How does a small protein grip a surface that is greasy in some places and charged in others? The ATP synthase C subunit from Desulfurobacteriaceae poses this problem with a largely helical site where aromatic and aliphatic side chains lie among arginines, lysines and glutamates. Our starting binder is a 74-residue miniprotein built around two helices. All structures and binding effects here are computed, and none has been measured.

Target sequence: MLIRTASLGRLNAVCRSIISNLLGTELLRKLVKTGSLKEVSQILKGTSYSKFIIGSSKSKLLKGINDYFYYLLNKLYKIYPLEELKEFFLVRDRGIVLEKVLKNKELKNFGLVYADFLNVITVFKYRIIEGLSVEKVAPYLFTKGSLKNLLPQMLRASSLKELSRVLPFPKEPKSYGEFRKEIFLFHVSSLRKLLLGYPFKPVISFVILRLKEIEKMNLTAIIEGISGNFNREEIEEMIVDIS

Starting binder: MSEDFDKRERELQTAIAETDAIVRDLERRLAAALKRDPAGTSPESKRLAAALKENQRKLAKLEIELDFHYVAND

Structure prediction before any mutation:
């Protein structure tokens, strides 16, 4: 009730504010429609990104969205210090840190959601795209999460079609790009389920930062796509709705 | 999968650096060609503009893939 309860109250309030400021699909489509980094810059200056948007060049925009993410990481860490939070979001290979997250009772449910994500990504990349054998891929899968009972079927899949039929995706993807988008949509759905129920739990900072990280991925795709002369449809196919 | 993560990261970074160098060279060459042909209608100007557009697109694909690699930790 004392210092820990007050810190969790502040953490929840800040995280709920961040949720309310997540960039919705309508705004992201507006950014894509501009086809202009100058206009992207102007629109983002009207959002929670405003202090981090210092110009309209690709490099300044990408730096700004990256700086805002790490600003939020440090802000949430200062409110409720969890070493796992910094370790997880600062490492290059999160599979290494995931076992530490799973061992922390307060963070376990995020760890299970992330294990599901990693298992699907691992099978997609190494079994389907790269064609590595089951024996080479199986040791890297986590035997935890809501998909754990599907792991043998996932591993045995040798095509995108076979894999998509094992997974609880609402639509059979027609391309690697569509399948990758479905993986992230499933992940976002699982993340948002962790926000339901009792609000004063430290896992909320992990959920929020992961959602912001996917938002950063969306913005990167828009900025790079505009710079790379992608048409609107190509950019929109890369965007994952996090709202 | 740490070794595979590091290898894929290095491959993407190398491809990005190579493509970025090509883009910078094409920008320089196109700028020079446009001083000689401000309307941009010569075969040289058209070839350089098309090559620049193609390599800008390639660079964007690589940058998006590298970002995805970090976000997906694959």

Does A72F weaken binding? Yes, it is predicted to weaken it greatly. The binder's Ala72, late in the second helix, rests against the target's Phe117 and Ile121. The mutant has no reliable modelled pose. Phenylalanine suits such oily neighbors chemically, so the likely trouble is fitting a ring where a methyl group sat.

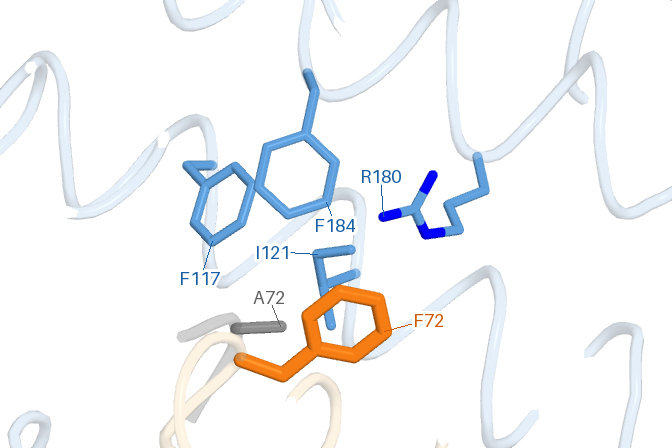
A72F beside the target's Phe117, Ile121, Arg180 and Phe184, with the old side chain gray, the new one orange and target residues blue. In every panel, a dashed line is a polar contact in that particular model; only those that persist from model to model count as bonds in the text.

How does binding shift, if at all, with K53R? The prediction shifts sharply downward. In the second helix, the binder's Lys53 leans on Asn229 in a target loop. Arginine keeps the positive charge, yet the mutant cannot be placed with confidence. The original contact doesn't explain so large an effect.

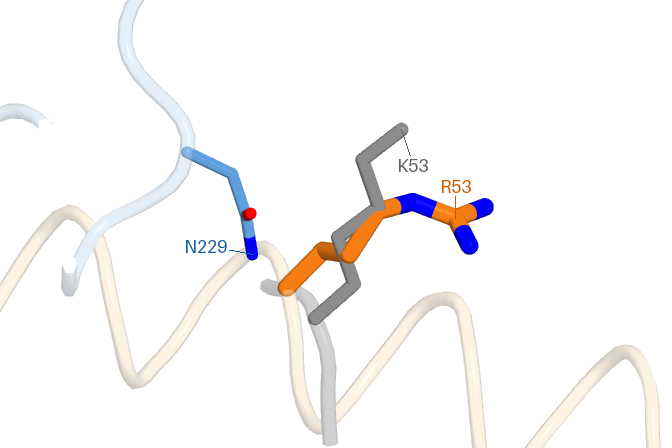
K53R and the target's Asn229.

Is binding lost with E63D? Yes, predicted binding declines steeply. The binder's Glu63, also in the second helix, lies against the target's Glu224, putting negative charges close together. Aspartate stays beside Glu224 and adds a salt bridge to the target's Lys58. That looks like a gain, so the contacts alone don't account for the decline.

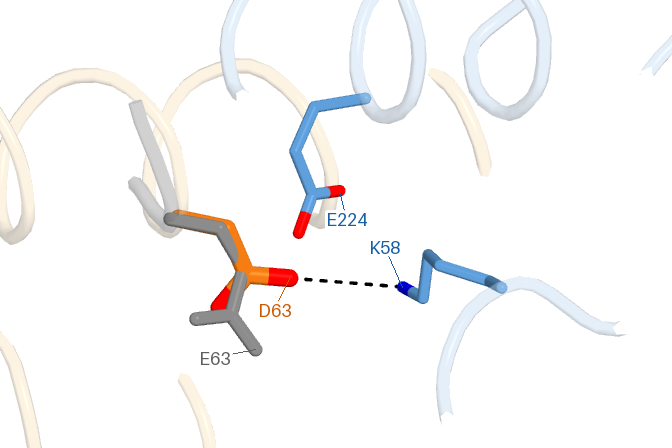
E63D with the target's Lys58 and Glu224.

Does E65K make the binder bind better? No, it is expected to bind far worse. Glu65 on the binder's second helix forms a salt bridge with the target's Arg180, and the mutant finds no convincing pose. Reversing the charge probably turns attraction into repulsion.

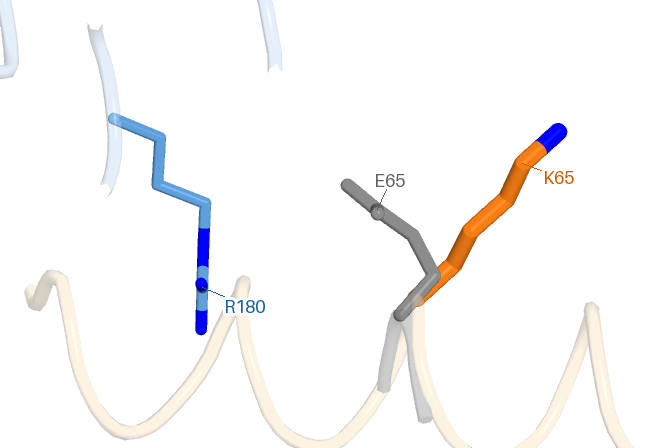
E65K and the target's Arg180.

Does A60S weaken binding? Yes, and the computed loss is large. The binder's Ala60 tucks against the target's Glu224 and Phe230, while the serine mutant has no dependable placement. This spot may be too snug for an added hydroxyl, which is costly to bury without a hydrogen-bonding partner.

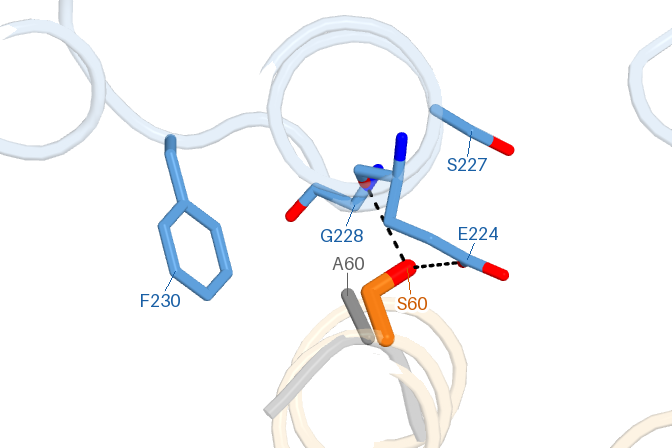
A60S among the target's Glu224, Ser227, Gly228 and Phe230.

Which way does E9S move binding? In the prediction, it hardly moves. Glu9, in the binder's first helix, makes a salt bridge with the target's Arg92, whereas serine keeps no steady contact. The binder's Asp6 also pairs with Arg92 in the parent sequence, which may make Glu9 dispensable.

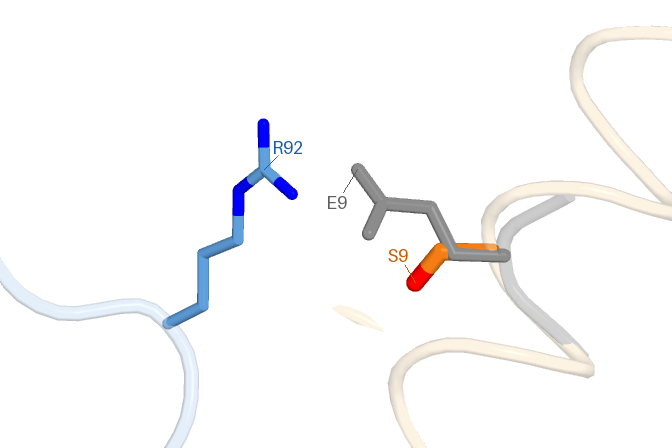
E9S and the target's Arg92.

Is binding lost with E65R + N73D? Yes, it is predicted to fall a long way. The binder's Glu65 again gives up its pairing with the target's Arg180 for a positive charge. Asn73, in the binder's tail, only grazes the target's Arg92 and Leu118 before becoming acidic. No trustworthy pose emerges. The result echoes E65K, though N73D may contribute.

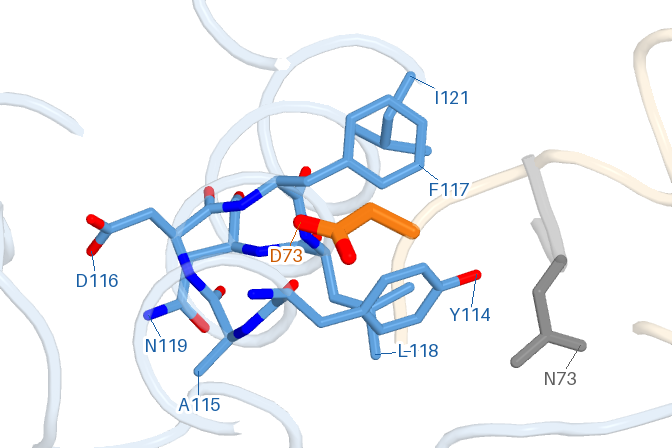
N73D, overlaid on the parent sequence's pose, near the target's Tyr114, Asp116, Phe117, Leu118 and Ile121.

Does F5D + A60H improve binding? No, modelled binding is much worse. Phe5, in the binder's first helix, just brushes the target's Arg92, while Ala60 sits against the target's Glu224 and Phe230. The mutant's position is uncertain. Crowding by histidine would fit the A60S result, but swapping an aromatic ring for a charge at position 5 could also matter.

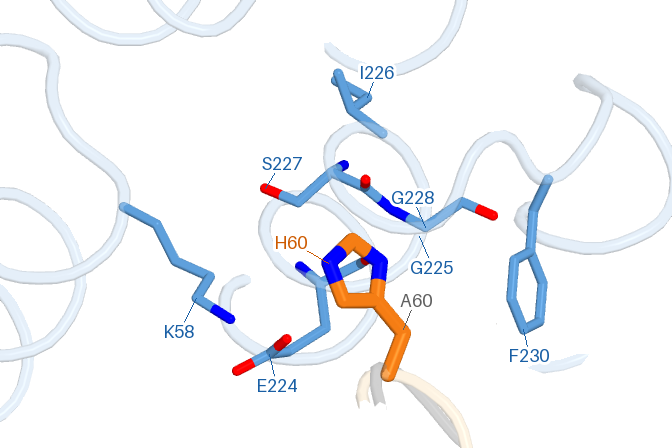
A60H, overlaid on the parent sequence's pose, near the target's Lys58, Glu224, Gly228 and Phe230.

Does R57H + D67F weaken binding? Yes, severely, according to the prediction. On the binder's second helix, Arg57 lies against the target's Phe230 and forms a salt bridge with its Glu234, while Asp67 touches the target's Thr220. The mutant settles into no credible pose. Histidine lacks arginine's reach and dependable charge, and phenylalanine adds bulk, so either could be responsible.

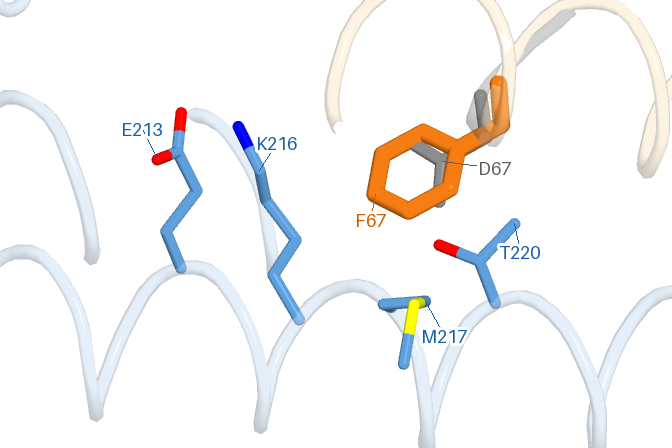
D67F with the target's Glu213, Lys216, Met217 and Thr220.

How does binding shift with S2R + E63R? It is predicted to shift upward. Near the binder's N-terminus, Ser2 scarcely reaches the target's Asp93, but Arg2 lies against it and forms a salt bridge. The binder's Arg63 keeps contact with the target's Glu224 without the clash of negative charges, though it now sits near the target's positive Lys58. Both mutations plausibly suit their acidic neighbors, and their effects can't be separated. This mutant becomes the parent sequence.

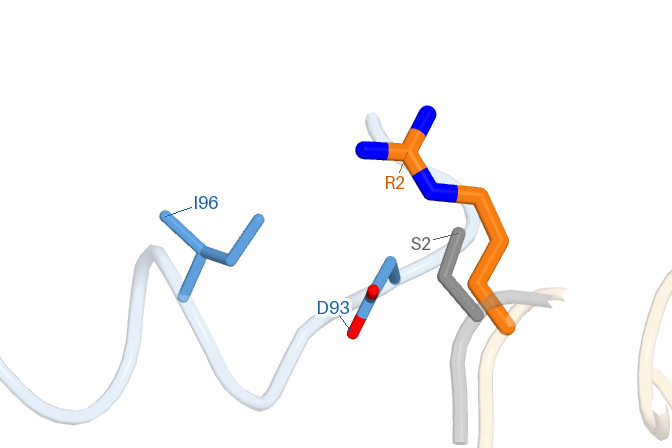
S2R with the target's Asp93 and Ile96.

Is binding lost with K53Y? No, it is preserved in the prediction. Like lysine, the binder's Tyr53 rests on the target's Asn229. Elsewhere, the binder's Arg57 gains contact with Asn229, including a hydrogen bond to its backbone, and the binder's Asp4 meets the target's Tyr126. These bring no clear benefit, so Lys53 stays. With tyrosine tolerated, bulk alone seems a poor explanation for K53R.

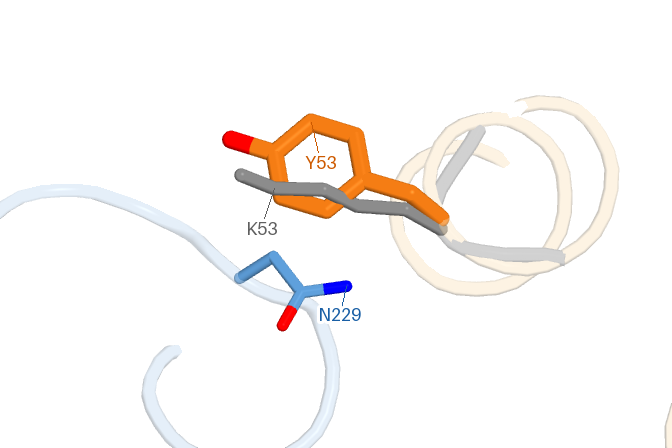
K53Y and the target's Asn229.

Does D74F make the binder bind better? Yes, computed binding goes up. The binder's last residue, Asp74, makes only glancing contact with the target's Lys125, whereas phenylalanine settles against the target's Thr122 and Tyr140. A nonpolar side chain probably lets the tail bury surface that aspartate could not. D74F joins the parent sequence.

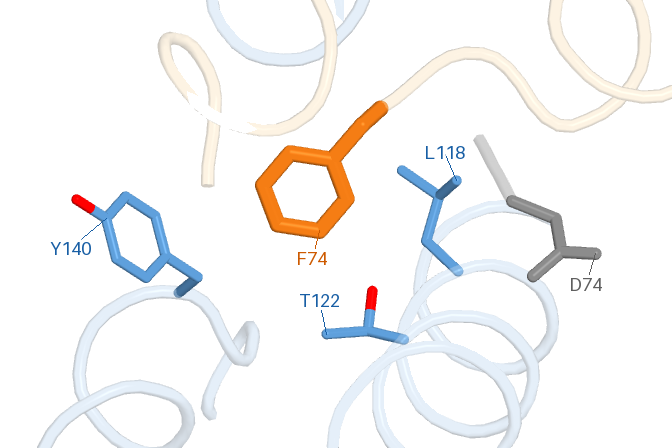
D74F, with the old binder overlaid on the new pose, near the target's Leu118, Thr122 and Tyr140.

Does F68W + F74L weaken binding? No, it is predicted to strengthen it. In the binder's second helix, Phe68 touches the target's Ile121, Arg180 and Phe184. The larger Trp68 keeps Arg180 and trades the others for the target's Met217 and Met238. The binder's Leu74 leaves Thr122 and Tyr140 for the target's Ile121, Phe124 and Arg180, and its backbone hydrogen-bonds to the target's Lys125. The pair seems to share out this greasy surface more effectively, though neither can be credited alone.

The binder's Phe5 also closes in on the target's Arg92 and Asp93, and the binder's Arg8 approaches the like-charged Lys125. Meanwhile, the salt bridges from the binder's Arg2 and Glu65 disappear, suggesting that neither is essential. Both mutations enter the parent sequence.

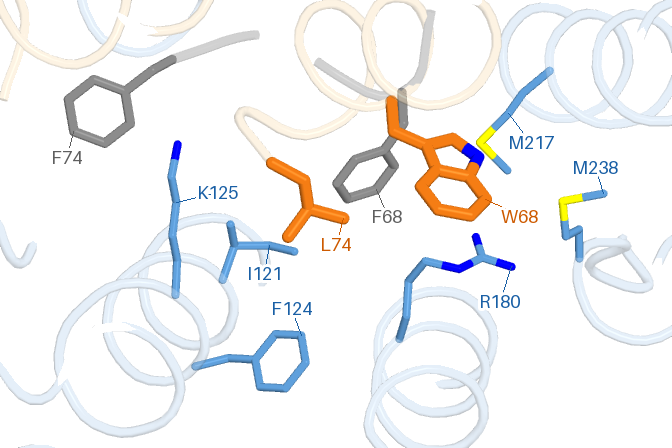
F68W + F74L, with the old binder overlaid on the new pose, among the target's Ile121, Phe124, Lys125, Arg180, Met217 and Met238.

What happens to binding with R2N + L74H? The prediction shifts downward. The binder's Arg2, now against the target's Ile96, becomes an asparagine touching the target's Tyr140. The binder's His74 moves to the target's Arg92, abandoning leucine's nonpolar contacts and backbone hydrogen bond. The binder's Glu65 regains its salt bridge, but Phe5 and Glu9 lose packing against the target's Arg92. Losing the tail's hydrophobic anchor is a plausible cause, although R2N may share the blame. The parent sequence stands.

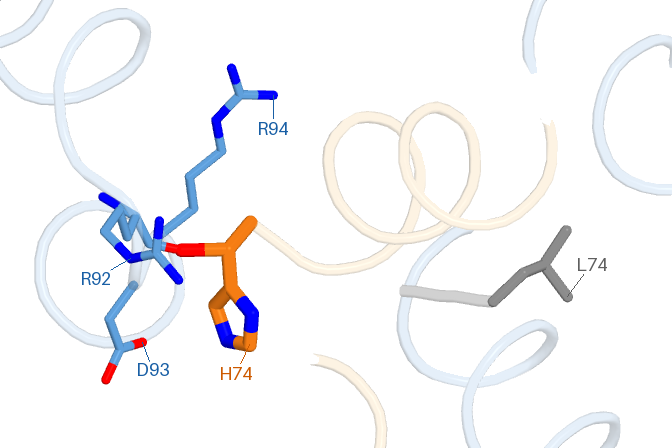
L74H, with the old binder overlaid on the new pose, near the target's Arg92, Asp93 and Arg94.

Is binding lost with A72G? No, it is expected to stay about the same. The binder's Ala72 now nestles against the target's Phe117 and Phe184. Glycine only skims these and Ile121, while the binder's Val71 picks up the target's Glu213. Taken with A72F, this suggests that staying small matters more here than the methyl group itself. Ala72 is retained.

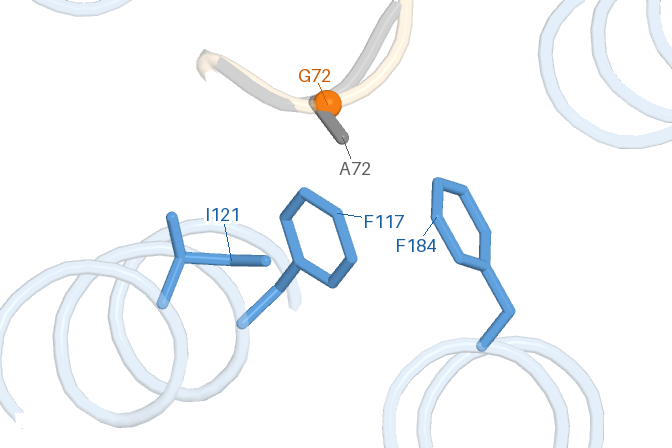
A72G with the target's Phe117, Ile121 and Phe184.

The best design is therefore the F68W + F74L mutant, which differs from the start by S2R + E63R + F68W + D74L. It has a confidently modelled interface and is predicted to bind far better than the starting binder.

Final binder: MREDFDKRERELQTAIAETDAIVRDLERRLAAALKRDPAGTSPESKRLAAALKENQRKLAKLRIELDWHYVANL

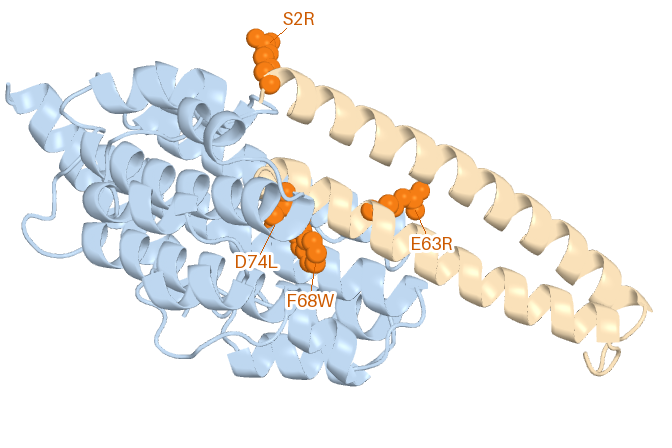
The final complex, with the target pale blue, the binder pale orange and side chains that differ from the start shown as orange spheres.

What does this target want from a binder? The predictions favor a nonpolar core supplied by the second helix and tail. The binder's Ile64, Trp68 and Val71 cover the target's Phe184, Met217, Ala221 and Met238, although positions 64 and 71 were never varied. Position 74 does best with a hydrophobic side chain, with leucine reaching the target's Ile121 and Phe124 when paired with Trp68. Small residues are favored at binder positions 60 and 72: alanine at the first, alanine or glycine at the second.

Around that core, the predictions favor arginines at binder positions 2 and 63, tested as a pair, and keeping Arg57 near the target's Glu234 and Asp67 beside its Thr220. Position 53 accepts lysine or tyrosine, and Glu9 appears optional. They argue against a positive charge at binder position 65 facing the target's Arg180, a large ring at 72, serine at 60, aspartate at 63 and arginine at 53.